Designing a nanobody against the phosphatase SixA

How does a protein grip a surface where small nonpolar groups sit among charges? That is the problem posed by this largely helical site on the phosphohistidine phosphatase SixA from Acidithiobacillaceae. Its many alanines offer only methyl groups to pack against, while its arginines, glutamates and glutamines need polar partners if they are to give up their water. All structures and binding effects here are computed rather than measured, and they may be mistaken.

The target sequence: MGRRCNLDLVLIRHAEAEEHSADDSDAGRRLTARGEAQAAVVAGALRHFHLQDAEIWYSPKVRTRQTAAALQAELQASVYRAEEALVTGNLAQLQFAWQEDQSKQVILVGHQPLLGDWIAQLAGIHLPIAKASVTFLRENPCSAQFQFLGHFRPELFAAANSSEKNP

The starting binder, a nanobody of 116 residues: QVQLVESGGGLVQPRGSLRLSCAASGFTVSEYLMSWYRQAPGKEREMVSTIFSTGGSTNYSDSVKGRFTISRDNAKNTVYLHMNSLKPEDTAVYYCNAVGPYRTPWGQGTQVTVSS

Backbone model:
Amino acid sequence: MGRRCNLDLVLIRHAEAEEHSADDSDAGRRLTARGEAQAAVVAGALRHFHLQDAEIWYSPKVRTRQTAAALQAELQASVYRAEEALVTGNLAQLQFAWQEDQSKQVILVGHQPLLGDWIAQLAGIHLPIAKASVTFLRENPCSAQFQFLGHFRPELFAAANSSEKNP
Amino acid sequence: QVQLVESGGGLVQPRGSLRLSCAASGFTVSEYLMSWYRQAPGKEREMVSTIFSTGGSTNYSDSVKGRFTISRDNAKNTVYLHMNSLKPEDTAVYYCNAVGPYRTPWGQGTQVTVSS
């Protein structure tokens, strides 16, 4: 019925990160060089997914921010912001926010186990969620449930983007 | 305050070369993902190349891959775009930007014009 029920939700786990940060905080753990390459591959692949209306919401931790930065460089989303709910696990707050904003496409860059739990809660699908993997969900019209559209590991994207790695 | 200043543009013949510079102040370029963008008249700004903070990984749009090289000089707090084999379709204003905690202001850019 209403067009506002047709949200596309993209859930991305941060790419490979260092085990320890320089300041000994979990929040300060940076992407590894391999993690940066993973983020670049994912960002490049997402150019082809018709995400022109996408908003990018990321956990404020360094590794999720760095992963989101790769996406932003490619997509230049008009909404690009940190969301504490991606750390605290407050899915209801995120749902309220995208409903209030009338968002059409939202990319969430976050952590396990929250992303896996939310995919199960929203779409009824239980999956292992690898670092730098991408999950696509689509809100069903006039319901609280989401349709699972696909789950892609970074290795699949690397194969699709092989021409970008060899100048 | 945060500032990015692009320079090095100009008029160049096809198949020529240019090096663009992006001097940053108010932040350290090695701490952030740095990108070059370009905008041709009547077109949207598009990503050209990216250099990452930690490992220095790079990414290029298909249209420039193999012809352009992004690099960084941390001592000068400057990012470069080395452009070779230039074509008329590379004509645009070129901008650099950092993807930081919120948003880095766009600079004035530097004009690159490729003509015979």
């Amino acid at each position: 019925m209403g067009r506002r029920c047709n949200l596309d939700l993209v859930l991305i786990r941060h790419a490979e990160a260092e085990e320890h940060s320089a300041d000994d905080s979990d929040a300060g753990r940076r992407l590894t060089a391999r993690g940066e390459a993973q983020a670049a591959v994912v960002a490049g692949a997402l150019r082809h997914f018709h995400l022109q209306d996408a908003e990018i919401w990321y956990s404020p931790k360094v590794r999720t921010r760095q992963t989101a930065a790769a996406l932003q460089a490619e997509l230049q989303a008009s909404v690009y912001r940190a969301e504490e709910a991606l750390v605290t696990g407050n899915l209801a707050q995120l749902q309220f926010a995208w409903q209030e904003d009338q968002s059409k496409q939202v990319i969430l860059v976050g952590h396990q186990p929250l992303l896996g739990d939310w995919i199960a809660q929203l779409a009824g699908i239980h999956l292992p969620i690898a670092k730098a993997s991408v999950t696509f969900l689509r809100e069903n019209p006039c319901s609280a449930q989401f349709q699972f559209l696909g789950h892609f590991r970074p290795e699949l994207f690397a194969a699709a983007n092989s021409s970008e790695k060899n100048p | 305050q945060v500032q990015l200043v692009e320079s090095g543009g100009g008029l160049v013949q096809p198949r020529g070369s240019l090096r663009l510079s992006c001097a940053a102040s108010g932040f350290t370029v090695s701490e952030y993902l740095m990108s070059w963008y370009r905008q041709a008249p009547g077109k949207e700004r598009e990503m050209v190349s990216t250099i990452f903070s930690t490992g220095g990984s790079t990414n290029y749009s298909d249209s420039v891959k193999g012809r352009f090289t992004i690099s960084r000089d941390n001592a000068k707090n400057t990012v470069y775009l080395h452009m070779n084999s230039l074509k008329p379709e590379d004509t645009a204003v070129y901008y650099c930007n950092a993807v930081g905690p919120y948003r880095t202001p766009w600079g004035q850019g530097t004009q690159v014009t490729v003509s015979s």

Numbering runs sequentially along each chain and follows no antibody scheme. At the start, the binder's L33, F52 and V99, one from each CDR loop, lie against the target's alanines, while its S53, T54 and G55 form hydrogen bonds nearby. Each step makes one mutation in the template, meaning the best design so far.

1. Binder R103, in CDR3, only grazes target S78. If we swap in R103Y, does the binder hold the target any differently? Prediction: yes, it loses much of its hold. No reliable bound arrangement emerges for the variant, and the template stays as it is. The faint original contact does not explain so large a loss.

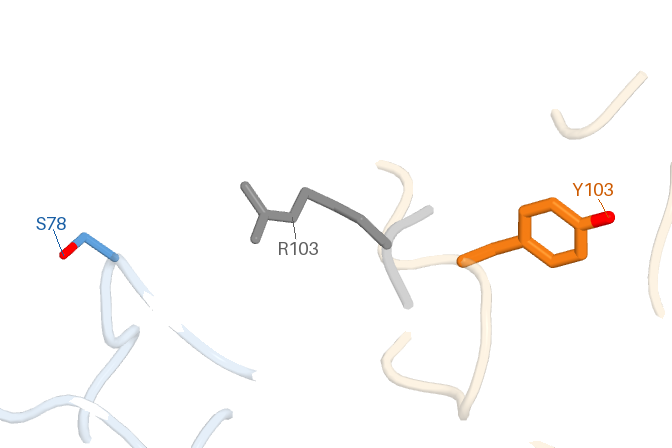
R103Y is shown beside target S78, with the old side chain in gray, the new one in orange and the target in blue. Each close-up shows one of several predicted models, with close polar atoms joined by dashes; the text goes by what most predictions agree on, which may be fewer bonds.

2. Binder E31, in CDR1, brushes target R30. Does binding survive the charge reversal E31R intact? Prediction: no, it weakens greatly. The variant cannot be placed on the target with confidence. A plausible reason is that a glutamate sits comfortably near the target's arginine, whereas a second arginine is repelled. We keep E31.

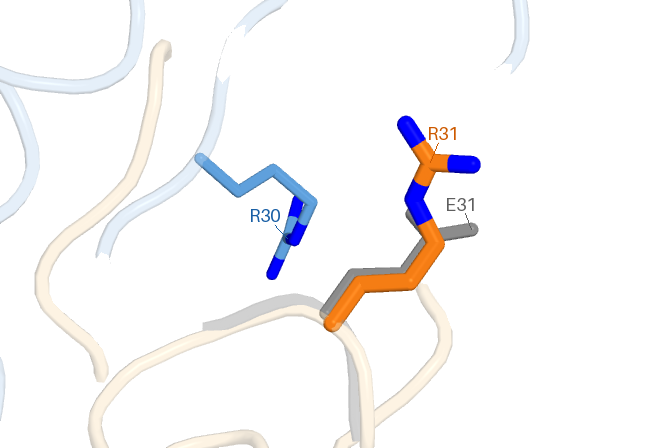
E31R is overlaid on the template's pose, next to target R30.

3. Binder G100, in CDR3, makes marginal contact with target Y80. Assume we introduce G100L: is binding expected to drop? Prediction: no, it stays about level. The leucine only skims target Y58 and Y80. Elsewhere, binder L33 gains packing against target A73 as binder V99 loses it, and binder Y37 and W106 gain contacts with target Q76. The added bulk seems to fit without burying much surface, and the template keeps its glycine.

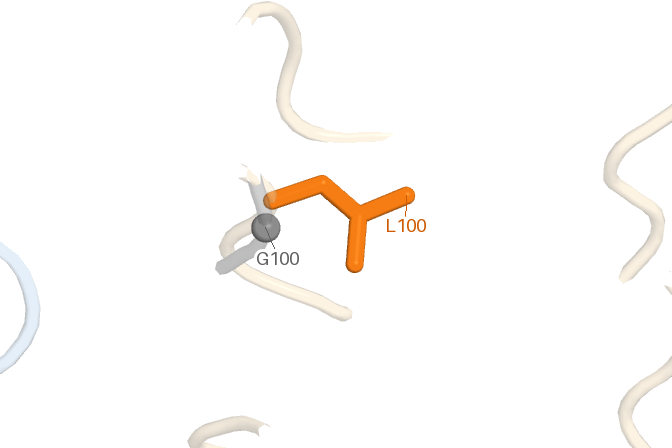
G100L is shown with no target residue near enough to draw.

4. Binder F52, in CDR2, rests against target E36, A40 and A70. Which word fits the binding of F52M, stronger or weaker? Prediction: weaker, by a wide margin. No convincing complex is found. Methionine is also hydrophobic, so the likely issue is shape: a flat, rigid ring can cover neighboring alanines in a way that a thin, flexible chain cannot. F52 stays.

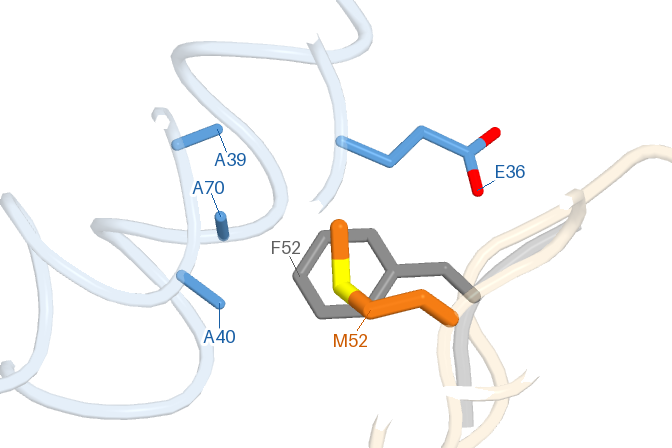
F52M is shown with target E36, A39, A40 and A70.

5. Binder L33, in CDR1, sits against target A69 and A70. With L33D in place, does the grip change? Prediction: yes, it loosens severely. The variant has no dependable position on the target. Methyl groups cannot compensate a carboxylate for the water it sheds, so the mutation probably trades useful nonpolar packing for a costly polar burial. We discard it.

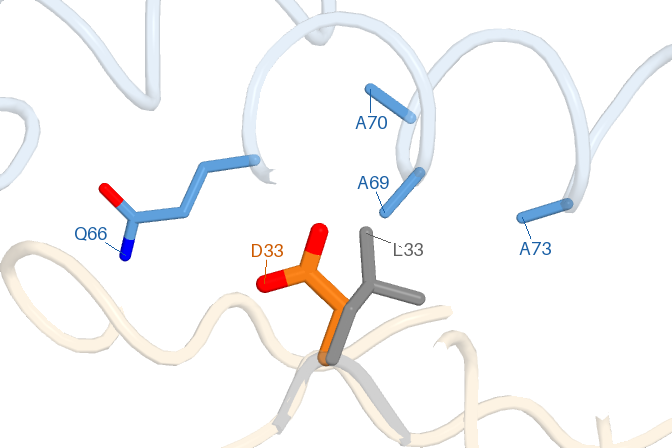
L33D is overlaid on the template's pose, with target Q66, A69, A70 and A73.

6. Binder V99, in CDR3, nestles among target A69, Q72, A73 and Y80. Does binding come through V99T intact? Prediction: yes, essentially unchanged. Threonine still meets target A69, Q72 and Y80, though it loses A73. Both side chains are branched and nearly equal in size, which suggests that this spot tolerates a hydroxyl if the shape is preserved. With nothing gained, the template retains V99.

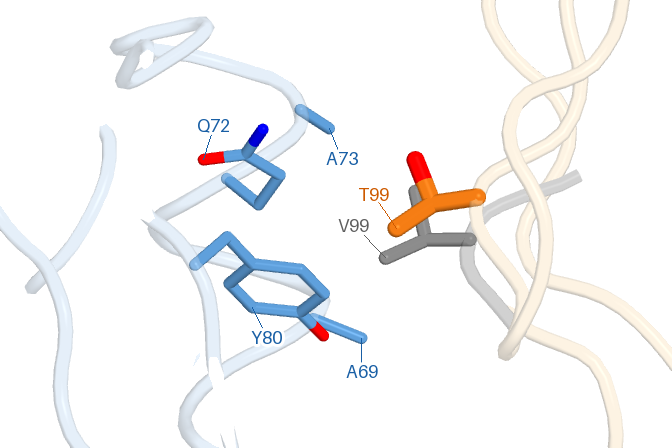
V99T is shown among target A69, Q72, A73 and Y80.

7. Return to binder L33, on target A69 and A70. Suppose we make the uncharged mutation L33Q: should binding fall? Prediction: yes, steeply. The modelled complex is too uncertain to read contacts from. Since neutral glutamine fails as aspartate does, charge alone cannot be the explanation. The target's alanines appear to need a nonpolar partner, and the leucine remains.

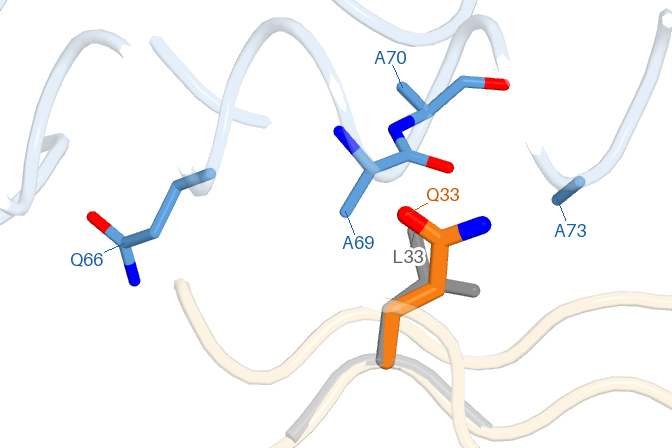
L33Q is laid onto the template's pose, beside target Q66, A69, A70 and A73.

8. Consider again binder R103 and its glancing contact with target S78. Is binding stronger or weaker with R103L? Prediction: much weaker. The variant finds no clear way to sit on the target. An aliphatic replacement does no better than an aromatic one, hinting that the trouble lies in removing arginine. The template is unchanged.

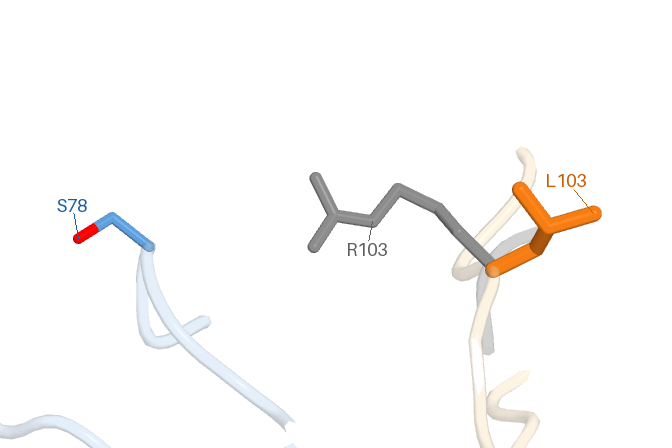
R103L is shown beside target S78.

9. Binder S57, in CDR2, lightly touches target A33 and E36. If we put in S57R, does the binder hold on any differently? Prediction: yes, far less well. No trustworthy bound structure results. Arginine could in principle pair with the target's glutamate, but there may be too little room for it where this loop meets the helix. We keep the serine.

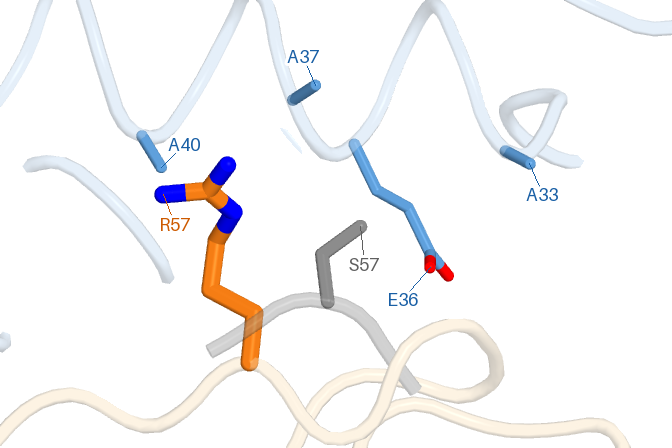
S57R is shown with target A33, E36, A37 and A40.

10. Binder Y102, in CDR3, has no lasting contact with the target. Does binding survive Y102Q? Prediction: yes, and it improves. The glutamine has no lasting contact either, although over in CDR2 the backbone of binder G56 gains a hydrogen bond to target E36. The effect may be indirect, perhaps through the way CDR3 settles, since local contacts do not account for it. Y102Q enters the template.

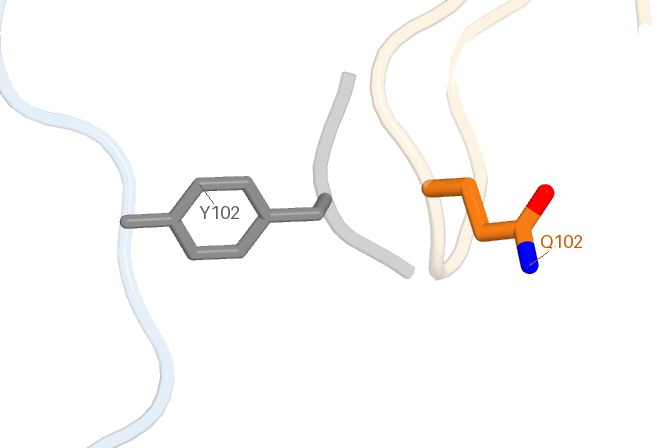
Y102Q is shown with no target residue within drawing distance.

11. In this new template, binder R103 still only brushes target S78. Assume the polar mutation R103Q: is binding expected to drop? Prediction: yes, sharply. The binder's placement becomes uncertain. Glutamine is fairly long and forms hydrogen bonds, so those properties apparently cannot stand in for arginine. R103 stays.

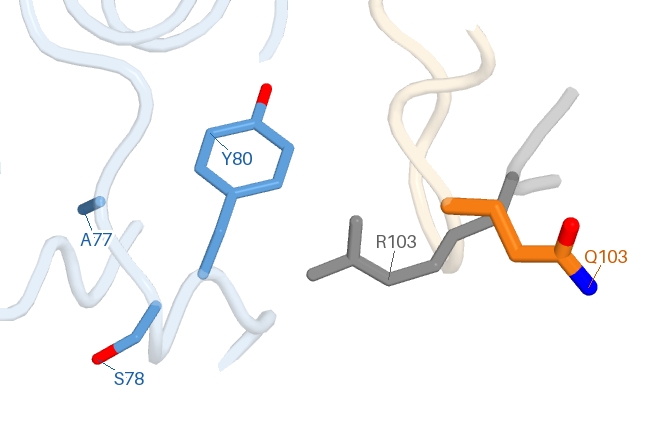
R103Q is shown with target A77, S78 and Y80.

12. Binder P101, in CDR3, leans on target R65 in the current template. Pick the word for binding with P101D: stronger or weaker? Prediction: stronger. The aspartate keeps that packing and adds a salt bridge to the same arginine. In CDR2, binder S53 gains a hydrogen bond to target E36, and binder N59 gains one to the backbone of target A40, while binder G56 and S57 lose contacts with target E36. The complementary charge is the likeliest source of the gain. P101D joins Y102Q in the template.

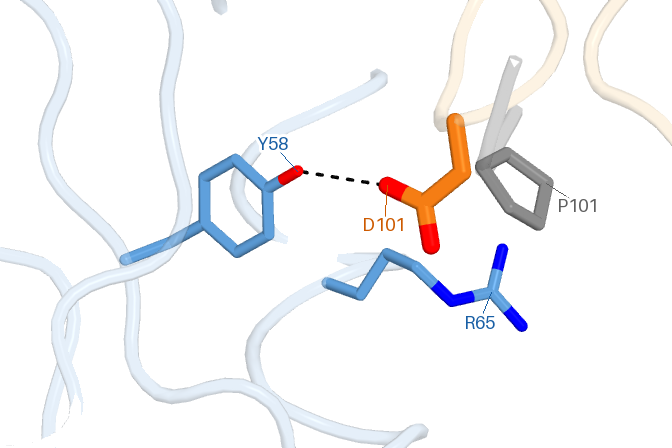
P101D is shown with target Y58 and R65.

13. Binder G100 now lies just within reach of target A69 and Y80. If we swap in G100D, does the hold change? Prediction: yes, the binder holds on better. The aspartate itself only grazes target Q66 and A69. Binder M47 gains packing against target A73 and binder T54 against target E36, while the side chain of binder S53 loses its hydrogen bond to that glutamate. Replacing glycine may restrain the loop, but leucine brings no gain on the earlier template, so the charge or the changed neighbors may matter too. The contacts leave this open. G100D is carried forward.

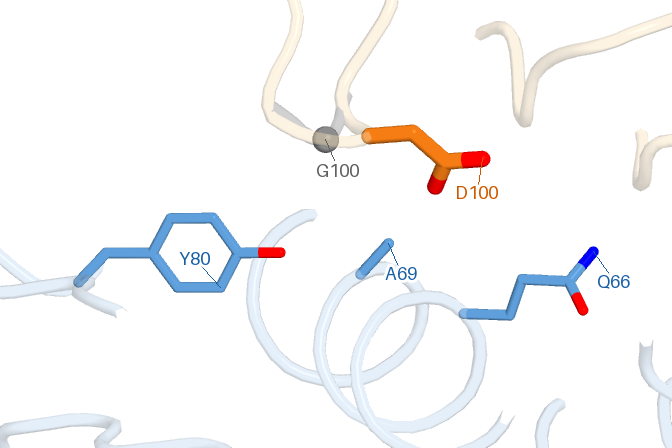
G100D is shown with target Q66, A69 and Y80.

14. With three mutations just before it in the loop, binder R103 now has no persistent contact with the target. Does binding survive R103Y intact in this setting? Prediction: no, it weakens. The tyrosine finds no steady partner, and binder M47 loses its packing against target A73. The penalty is milder than in step 1, yet every replacement tried here does harm. Arginine may support the binder's own loop shape or charge balance, although the target contacts cannot establish this. We keep it.

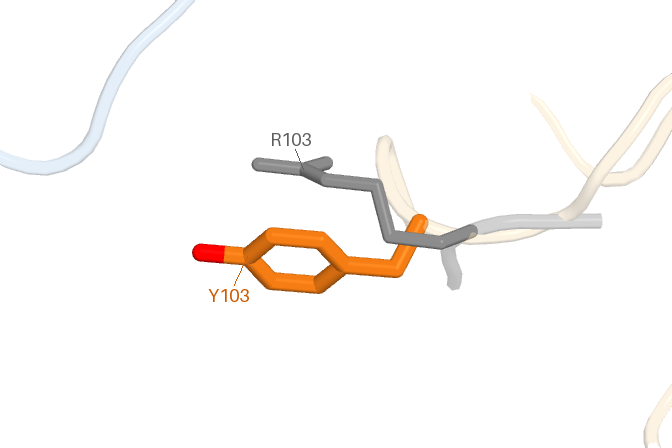
R103Y is shown with no target residue close enough to include.

15. Binder S53, in CDR2, hydrogen-bonds to target R30 and, through its backbone, to target E36. Suppose we introduce S53D: should binding fall? Prediction: yes, it falls. The aspartate forms a salt bridge with target R30 and a hydrogen bond with target Q66, but the binder shifts. Although binder Y37 and S57 gain contacts, binder F52 comes away from target A39 and A40, and binder E31 loses its backbone hydrogen bond to target R30. The new charge pair probably cannot repay the packing it disturbs. The template keeps S53.

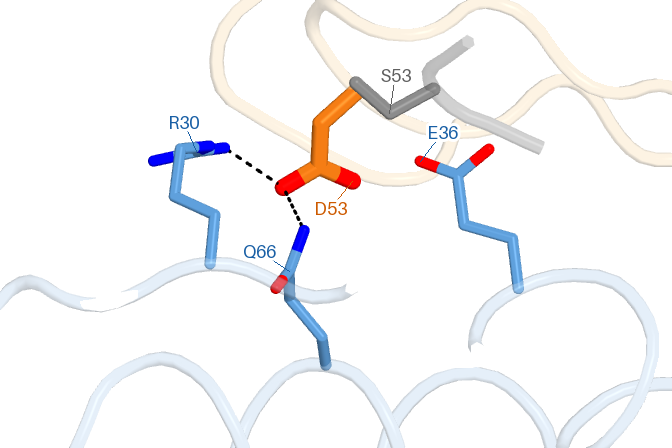
S53D is shown with target R30, E36 and Q66.

The best design overall is the template from step 13, which carries G100D, P101D and Y102Q. It is predicted to bind far better than the starting nanobody, and its interface is modelled with confidence.

Its sequence: QVQLVESGGGLVQPRGSLRLSCAASGFTVSEYLMSWYRQAPGKEREMVSTIFSTGGSTNYSDSVKGRFTISRDNAKNTVYLHMNSLKPEDTAVYYCNAVDDQRTPWGQGTQVTVSS

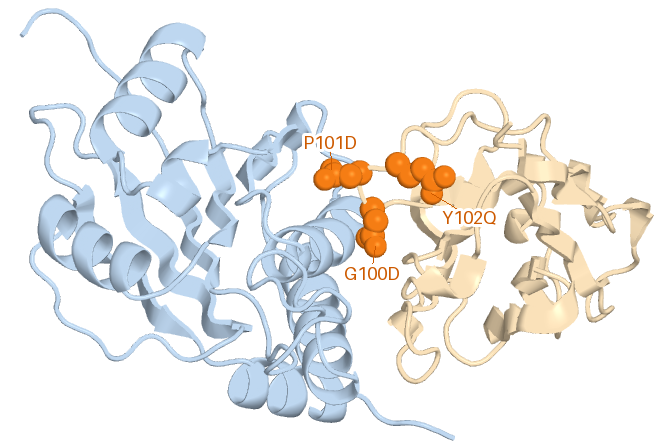
The whole final complex is shown with the target in pale blue, the binder in pale orange and the side chains changed by G100D, P101D and Y102Q as orange spheres.

So what does this target want from a binder? The predictions favor nonpolar cover for its alanines: leucine at binder position 33 over target A69 and A70, and an aromatic ring at 52 across target A39, A40 and A70. At binder position 99, a compact branched residue serves, whether valine or threonine. Beside this core, they favor small polar CDR2 residues, with binder S53, T54 and S57 hydrogen-bonding to target R30, E36 and the backbone of A37.

In CDR3, the predictions favor aspartates at 100 and 101, glutamine at 102 and the original arginine at 103. Of these, only D101 has a firm target contact in the final model, where it hydrogen-bonds to and lies against target Y58. Its earlier salt bridge to target R65 is therefore not a fixed feature.

The predictions argue against polar residues at binder position 33, methionine in place of the ring at 52, arginine at 31 or 57, and a salt bridge at 53 that comes at the cost of core packing. They also argue against replacing binder R103, a reminder that a residue can matter while scarcely touching the target.